# Reshaping a nanobody against BolA

The target is BolA, a small protein from bacteria of the family Pasteurellaceae. The site combines an acidic strand and its neighbouring helix, near the N-terminus, with a C-terminal helical stretch of basic and hydrophobic residues.

Target sequence: MEPKQIEEILVAALDADEIHVQGEGSHFGVIVVSDSIAALSPVKRQQVVYAPLTERDLFATGAIHALTIKVFSKEKWKNERLLNMVG

Starting nanobody (VHH): QVQLVESGGGLVQAGGSLRLSCAASGRTSGIIMMGWFRQAPGKEREFVAAINWSDGSTYYADSVKGRFTISRDNAKNTVYLQMNSLKPEDTAVYYCAAEVARSSRKPASSDVYWGQGTQVTVSS

This is the structural model for those sequences.
């Protein structure tokens, strides 16, 4: 599964200012920049991002084995973006 | 495609100064951030400094704060790193990086482009 395919799913489903997807094979990292999602509890943030992927059976089929999720407010993302782009 | 070309590296005595430049060319519309990273032999690449292209906000690694100054010339799509009070531990290859928006709709995404690197060697 390609990062761009995950990106397209999340772009369509989430209320976000930015979405960044990295990874290879079945291991992916997602960064979501959204004040509304960042205001949610840690558990709720996970659920919101997982939902559109679970609806597509991406975990059940093994297309995704591991997914890490980071959520930032717009203000916090200003300080973190370069550190997260390195790698 | 964005191309980044660094210059200004060299050999300098401890306590000395150098000024690095990085000029961006190609599809430079949409530059969000430009900055500098460095890599010493046997170490991982580390963040040095960055500048937000729209509002000029600057960010520094703790190890260089107070000694290095990042600046920009938006008209030339060029970023500068003034390095003062250099120490042997500053010896590294310095890389310019640019984050450039893909012109996609909300939510936005971006790509990072890297220069070839310029060697800075600080002798004691």
């Amino acid at each position: 599964m390609e990062p761009k395919q995950i990106e397209e799913i999340l772009v369509a489903a989430l209320d976000a200012d930015e979405i960044h997807v990295q990874g290879e094979g079945s291991h992916f990292g997602v960064i979501v920049v959204s004040d509304s999602i960042a205001a949610l509890s840690p558990v709720k943030r996970q659920q919101v991002v997982y939902a559109p992927l679970t609806e597509r059976d991406l975990f059940a089929t093994g297309a995704i084995h591991a997914l890490t999720i980071k959520v930032f407010s717009k203000e916090k993302w200003k300080n973190e973006r370069l550190l997260n782009m390195v790698g | 495609q964005v191309q980044l070309v660094e210059s200004g590296g060299g050999l300098v005595q401890a306590g000395g100064s150098l000024r690095l430049s990085c000029a961006a060319s190609g599809r430079t519309s949409g530059i969000i951030m430009m900055g500098w990273f460095r890599q010493a032999p046997g170490k991982e690449r580390e963040f040095v400094a960055a500048i937000n292209w729209s509002d000029g906000s600057t960010y520094y690694a703790d190890s260089v704060k107070g000694r290095f100054t990042i600046s920009r010339d938006n008209a030339k799509n060029t970023v500068y790193l003034q390095m003062n009070s250099l120490k042997p531990e500053d010896t590294a290859v310095y890389y310019c990086a640019a984050e450039v928006a893909r012109s996609s709709r909300k939510p936005a995404s971006s790509d990072v482009y890297w220069g070839q690197g310029t060697q800075v060697t600080v002798s004691s």

All structures and outcomes here are computed, and none is measured. Numbering runs sequentially along each chain rather than following an antibody scheme.

In the starting design, CDR3 lies along the target's strand at Asp17 to Ile19, while CDR1, CDR2 and the framework meet the target between Asn79 and Val86. This design is the current lead until a mutant improves on it, and each mutant is built from and compared with the current lead.

## Tyr59Glu

With Tyr59Glu in CDR2, predicted affinity stays about the same. The tyrosine rests against the target's Asn79, whereas the glutamate mutant cannot be placed with confidence. The ring seems dispensable, but an acid brings no evident benefit, so we keep tyrosine.

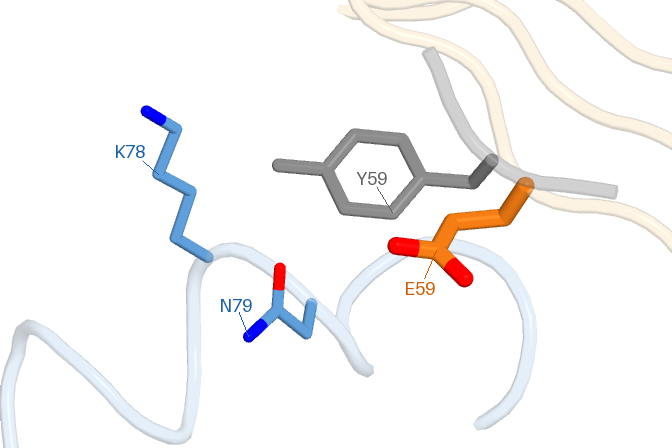
Tyr59Glu beside the target's Lys78 and Asn79, with the old side chain gray, the new one orange and target residues blue. Dashes in these pictures mark polar contacts in a single prediction; the text follows the consensus of the predictions, so the two can differ.

## Val112Phe

Val112Phe, in CDR3, makes computed binding go down. Valine touches the target's Met85, and with phenylalanine the docking becomes uncertain. A large, rigid ring may be hard to accommodate there.

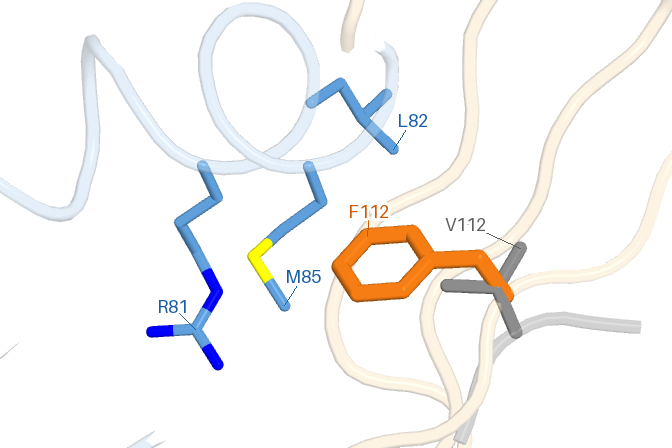
Val112Phe with the target's Arg81, Leu82 and Met85.

## Met33Gln

Met33Gln, in CDR1, leaves predicted affinity essentially level. Both side chains lie against the target's Arg81 and Leu82. They are similar in length and flexibility, which may be why either serves. Methionine stays.

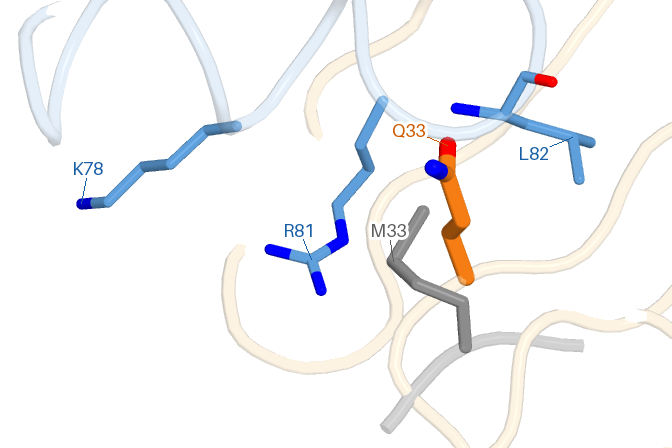
Met33Gln near the target's Lys78, Arg81 and Leu82.

## Asp55Leu, Tyr59Phe and Lys106Thr

When Asp55Leu and Tyr59Phe in CDR2 join Lys106Thr in CDR3, predicted affinity falls. In the current lead, Asp55 grazes the target's Lys78, Tyr59 meets Asn79 and Lys106 brushes Ala16. The mutant has no reliable pose. Removing an acid near a target lysine could cost some attraction, but the three effects cannot be separated.

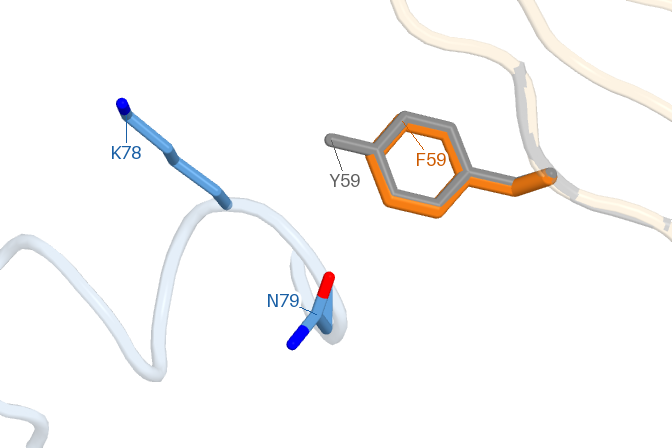
Tyr59Phe, laid onto the earlier design's pose, with the target's Lys78 and Asn79.

## Glu99Ala

Computed binding goes down with Glu99Ala. This CDR3 glutamate lies against the target's Arg81 and forms a salt bridge with it, though it also sits near the like-charged Glu18. Alanine cannot make that bridge, and the placement becomes doubtful. The attraction apparently outweighs the repulsion.

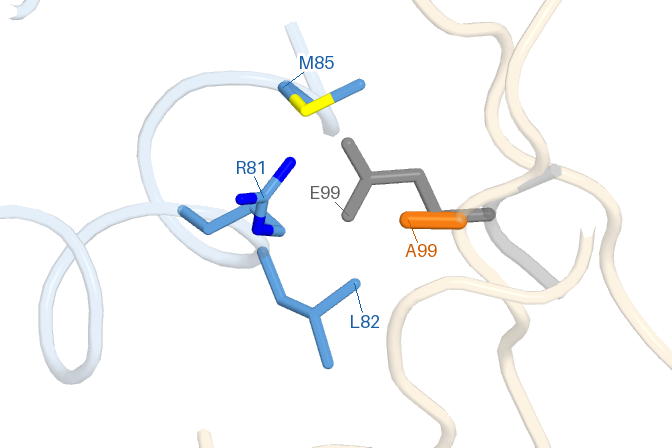
Glu99Ala with the target's Arg81, Leu82 and Met85.

## Met33Trp, Ala50Ile and Ser110Ile

Combining Met33Trp, Ala50Ile and Ser110Ile, one in each CDR, lowers predicted affinity. Met33 contacts the target's Arg81 and Leu82, Ala50 just reaches Leu82, and Ser110 skims His20 and Met85. All three grow, and no dependable pose emerges. Crowding is plausible, particularly with two larger side chains facing the same leucine.

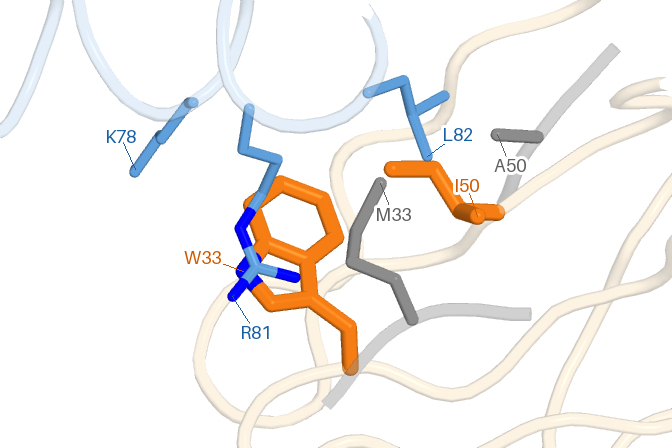
Met33Trp and Ala50Ile near the target's Lys78, Arg81 and Leu82.

## Glu99Leu, Lys106Gly and Pro107Thr

Predicted affinity falls for the CDR3 triple mutant Glu99Leu, Lys106Gly and Pro107Thr, whose docking is unresolved. Leucine, like alanine, cannot pair with the target's Arg81. Lys106 has little contact to lose, but Pro107 nestles among the target's Val11, Ala16, Glu18 and Ile19. Adding a glycine while removing a proline may also loosen the loop.

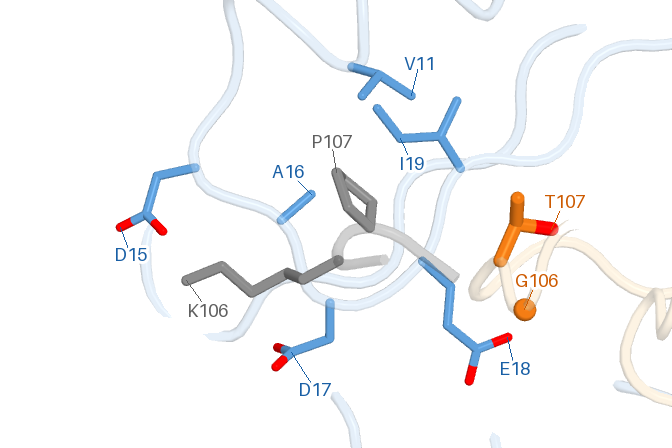
Pro107Thr and Lys106Gly, laid onto the earlier design's pose, with the target's Val11 and Asp15 to Ile19.

## Tyr59Asn

Tyr59Asn hardly moves computed binding. Asparagine trades the ring's packing on the target's Asn79 for a hydrogen bond to that residue's backbone. Elsewhere, the binder's Pro107 gains contact with the target's Asp17, and Ala108 with Glu18. These changes bring no net benefit, and the current lead stands.

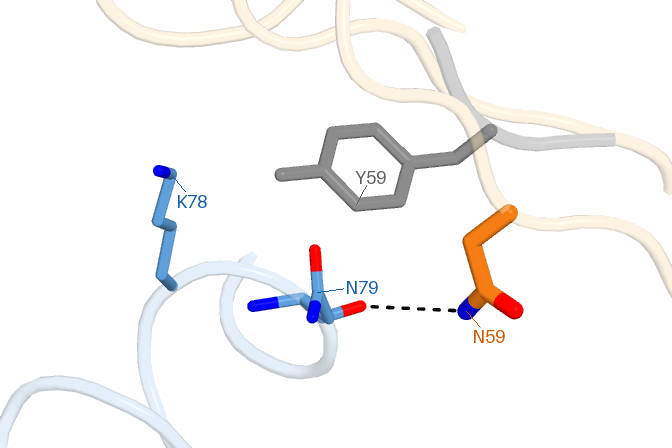
Tyr59Asn beside the target's Lys78 and Asn79.

## Lys106Ile

After Lys106Ile, predicted affinity is about unchanged. Lysine only brushes the target's Ala16, and isoleucine only brushes Ala16 and Asp17. This side chain seems peripheral at this stage, and lysine is retained.

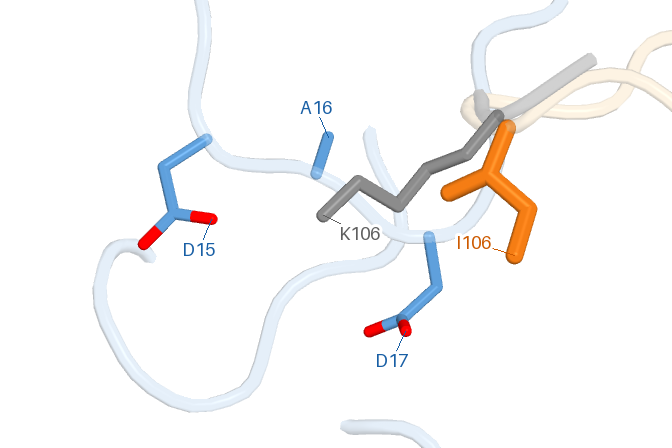
Lys106Ile with the target's Asp15, Ala16 and Asp17.

## Ser109Thr

Ser109Thr, in CDR3, makes predicted affinity rise. Serine hydrogen-bonds to the target's Glu7, whereas threonine packs against it, and the binder's Ser110 now hydrogen-bonds to the target's His20. Threonine's branched side chain favors an extended backbone, so it may settle the loop along the target strand. This mutant becomes the current lead.

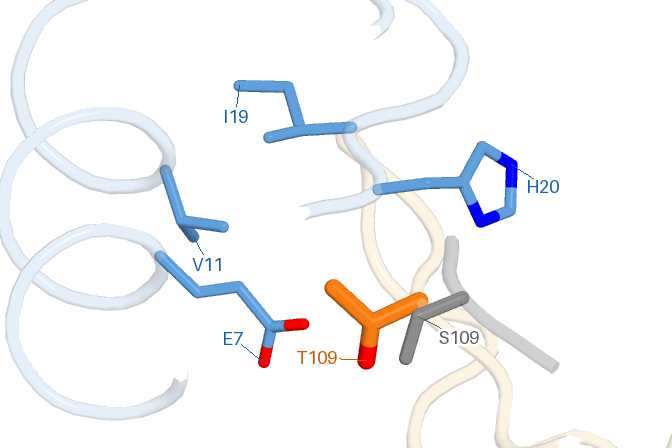
Ser109Thr among the target's Glu7, Val11, Ile19 and His20.

## Pro107His

With Pro107His, computed binding goes down sharply. Proline fits against the target's Val11, Ala16, Glu18 and Ile19, while the histidine mutant finds no convincing pose. A larger, polar ring probably suits this largely nonpolar niche poorly, and the loop loses proline's backbone restraint.

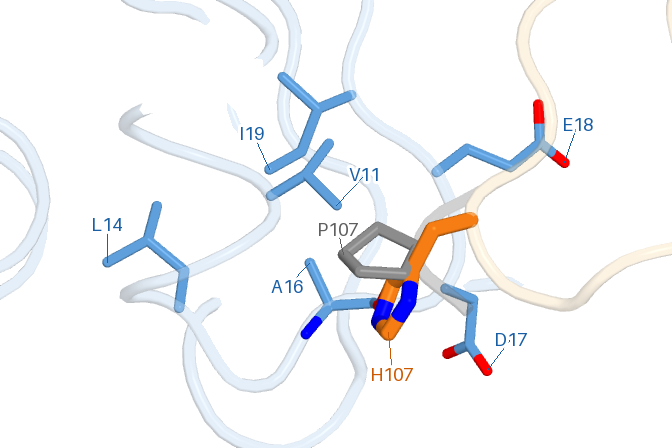
Pro107His with the target's Val11, Leu14 and Ala16 to Ile19.

## Met33Phe, Asn52Phe and Ala108Leu

Met33Phe, Asn52Phe and Ala108Leu together raise predicted affinity by a large margin. Phe33 keeps methionine's contacts with the target's Arg81 and Leu82, and Phe52, in CDR2, reaches both where asparagine had no steady partner. Aromatic faces can lie well against an arginine and a leucine. In CDR3, Leu108 retains alanine's backbone hydrogen bonds to the target's Asp17 and Ile19 and adds packing on Glu18.

The binder gives up some packing, of Phe37 on the target's Met85 and Glu99 on Arg81. This mutant alone cannot apportion the credit, and all three mutations enter the current lead.

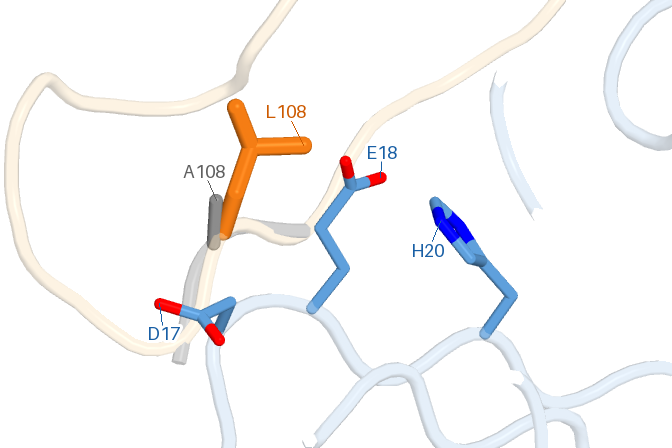
Ala108Leu over the target's Asp17, Glu18 and His20.

## Leu108Ala

On reverting one mutation with Leu108Ala, predicted affinity falls. The backbone bonds to the target's Asp17 and Ile19 survive, but the packing on Glu18 goes, as does the bond from the binder's Ser110 to the target's His20. Leucine therefore contributes in its own right, probably by covering the glutamate's aliphatic stem, and it stays.

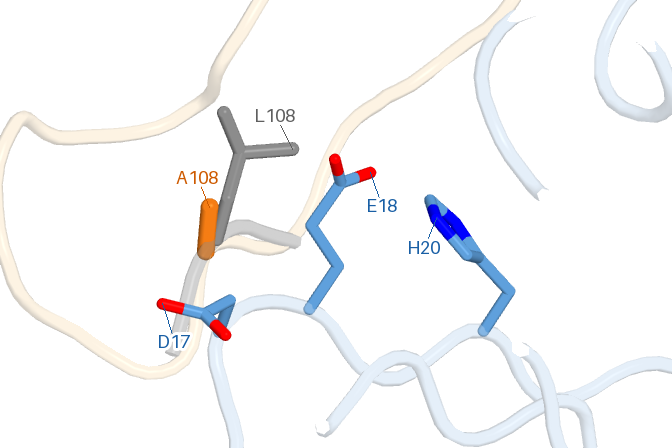
Leu108Ala over the target's Asp17, Glu18 and His20.

## Ile32Leu, Leu108Val and Thr109Ser

Ile32Leu, Leu108Val and Thr109Ser send computed binding steeply down. The original side chains lie on the target's Arg81, Glu18 and Glu7 respectively, and the mutant cannot be docked reliably. Conservative as these mutations look, one undoes the favorable threonine and another shortens the useful leucine. The share due to CDR1's Ile32Leu is unknown.

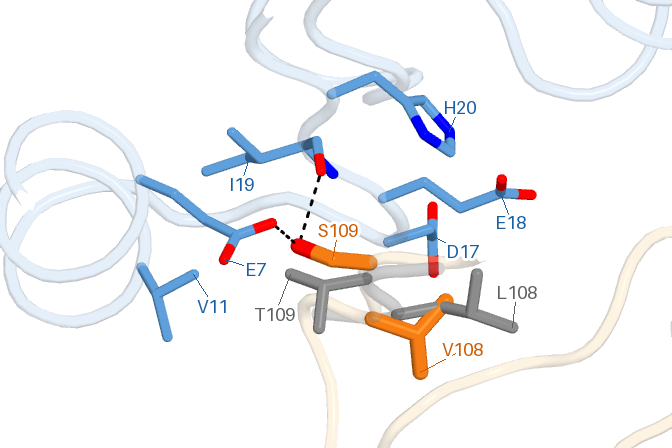
Leu108Val and Thr109Ser with the target's Glu7, Val11 and Asp17 to His20.

## Arg102Lys, Pro107Arg and Leu108Tyr

Predicted affinity falls a long way with Arg102Lys, Pro107Arg and Leu108Tyr, all in CDR3. The pose shifts, and Lys102 loses arginine's salt bridge to the target's Glu7. Arg107 takes up that bridge, but leaves proline's niche and approaches the target's like-charged Lys4. Tyr108 touches and hydrogen-bonds to the target's Glu18, while the backbone bonds to Asp17 and Ile19 disappear.

The binder's Phe33 and Phe52 also leave the target's Arg81, and Lys106 loses a salt bridge with Asp17. New contacts with the target's Lys78 and Met85 apparently cannot make up for losing the strand pairing and these other contacts.

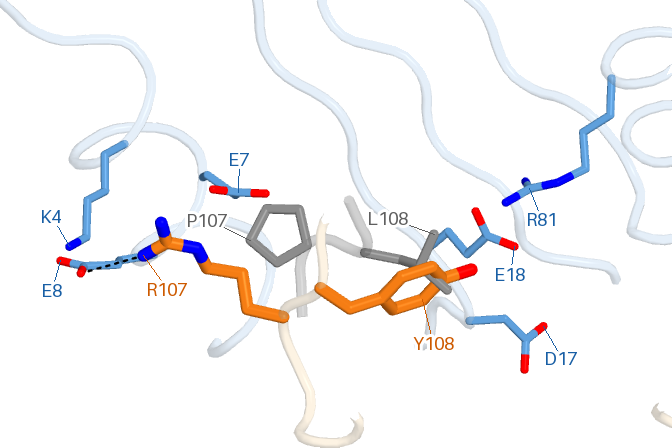
Pro107Arg and Leu108Tyr, with the old binder laid onto the new pose, near the target's Lys4, Glu7, Glu8, Asp17, Glu18 and Arg81.

## Gly30Ser, Tyr59Ile and Ser110Thr

Computed binding goes up with Gly30Ser, Tyr59Ile and Ser110Thr. Position 30, in CDR1, has no steady contact before or after. Tyr59 by now rests on the target's Leu82, and isoleucine touches both Leu82 and Lys78. Thr110 packs against the target's His20, where serine made a hydrogen bond.

The binder's Phe52 exchanges the target's Leu82 for Lys78, Asp55 forms a salt bridge with that lysine, and Phe37 regains Met85. Closer engagement of Lys78 may explain the gain, though no single mutation is isolated. All three carry forward.

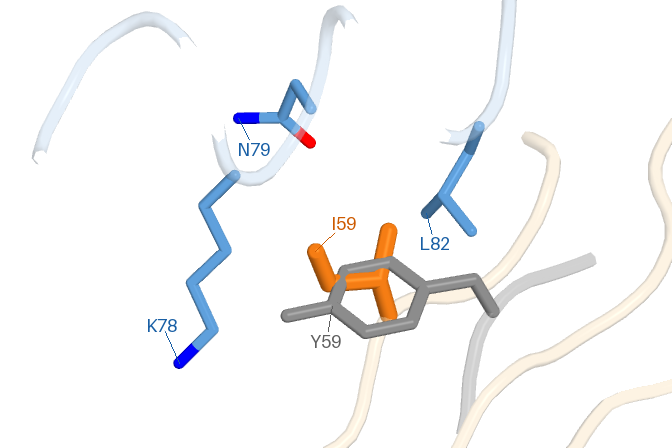
Tyr59Ile with the target's Lys78, Asn79 and Leu82.

## Val112Gln

With Val112Gln, predicted affinity rises. Glutamine, like valine, lies against the target's Met85. New packing appears elsewhere: the binder's Ile32 on the target's Arg81, framework Arg45 on Val86, and Lys106 on Asp17. A flexible side chain may allow closer seating than valine or the phenylalanine tried earlier, although the local contact does not explain the gain. Gln112 joins the current lead.

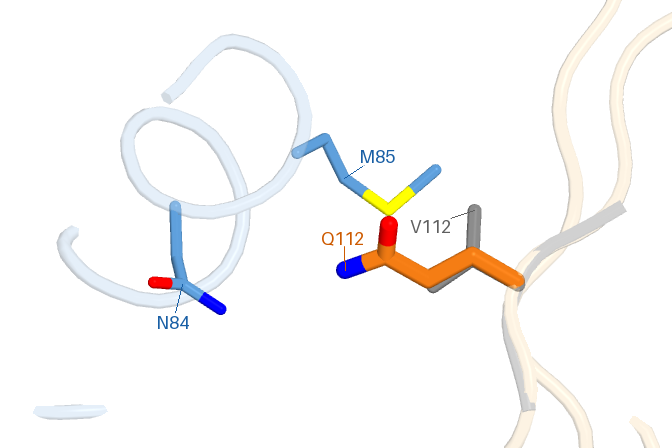
Val112Gln beside the target's Asn84 and Met85.

## Leu108Gly

Leu108Gly brings a large fall in predicted affinity. The backbone bonds to the target's Asp17 and Ile19 persist, but the packing on Glu18 vanishes. Even easing like-charge encounters, of the binder's Glu99 with the target's Glu18 and Lys106 with Lys74, does not compensate. As with alanine, backbone pairing seems to need side-chain support, and glycine's flexibility may add to the cost.

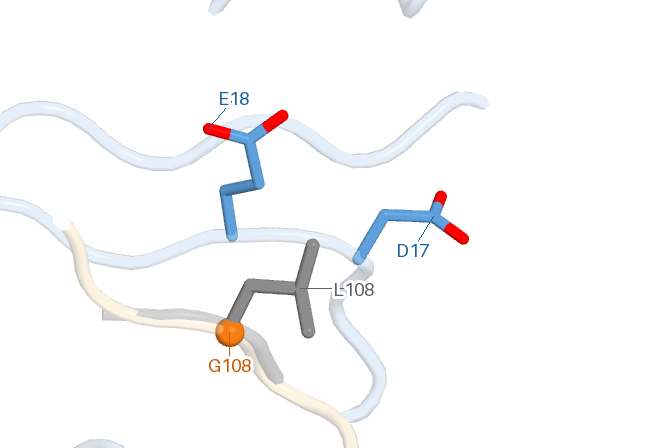
Leu108Gly with the target's Asp17 and Glu18.

## What BolA wants from a binder

The best design overall carries Gly30Ser, Met33Phe, Asn52Phe, Tyr59Ile, Ala108Leu, Ser109Thr, Ser110Thr and Val112Gln. Its predicted binding is far better than the starting nanobody's, and its interface is modelled with confidence.

Final sequence: QVQLVESGGGLVQAGGSLRLSCAASGRTSSIIFMGWFRQAPGKEREFVAAIFWSDGSTIYADSVKGRFTISRDNAKNTVYLQMNSLKPEDTAVYYCAAEVARSSRKPLTTDQYWGQGTQVTVSS

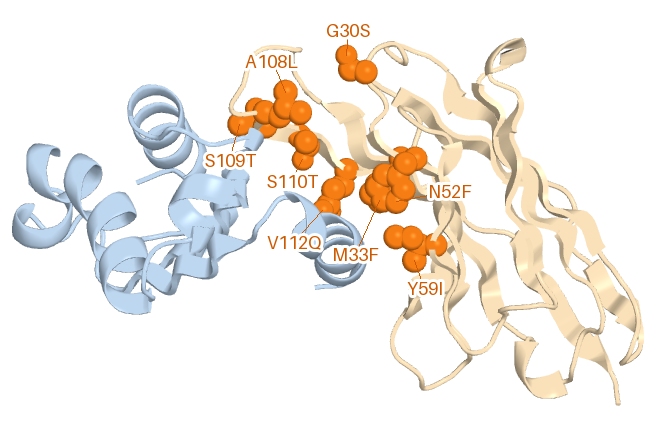
The final complex, with the target pale blue, the binder pale orange and side chains that differ from the start as orange spheres.

Along the target's strand, the predictions favor a CDR3 that pairs backbone to backbone with Asp17 and Ile19. On the binder, that means compact Pro107 against the target's Val11 and Ile19, Leu108 covering Glu18, and Thr109 against Glu7. Thr110, which arrived with other mutations, both packs on and hydrogen-bonds to the target's His20.

On the C-terminal helical stretch, they favor the binder's Phe33, Phe52 and Ile59 over the target's Lys78, Arg81 and Leu82, though these residues were only tested in groups. Flexible Gln112 suits the target's Met85, with framework side chains covering Met85 and Val86. The binder's Glu99 should stay acidic for the target's Arg81, and the favored design also pairs its Asp55 with the target's Lys78, Arg102 with Glu7 and Lys106 with Asp17.

The predictions argue against replacing the binder's Pro107, shrinking Leu108, neutralizing Glu99, putting phenylalanine at 112, or enlarging positions 33, 50 and 110 together with bulky hydrophobes. They give no reward for new polar contacts that come at the expense of the strand pairing.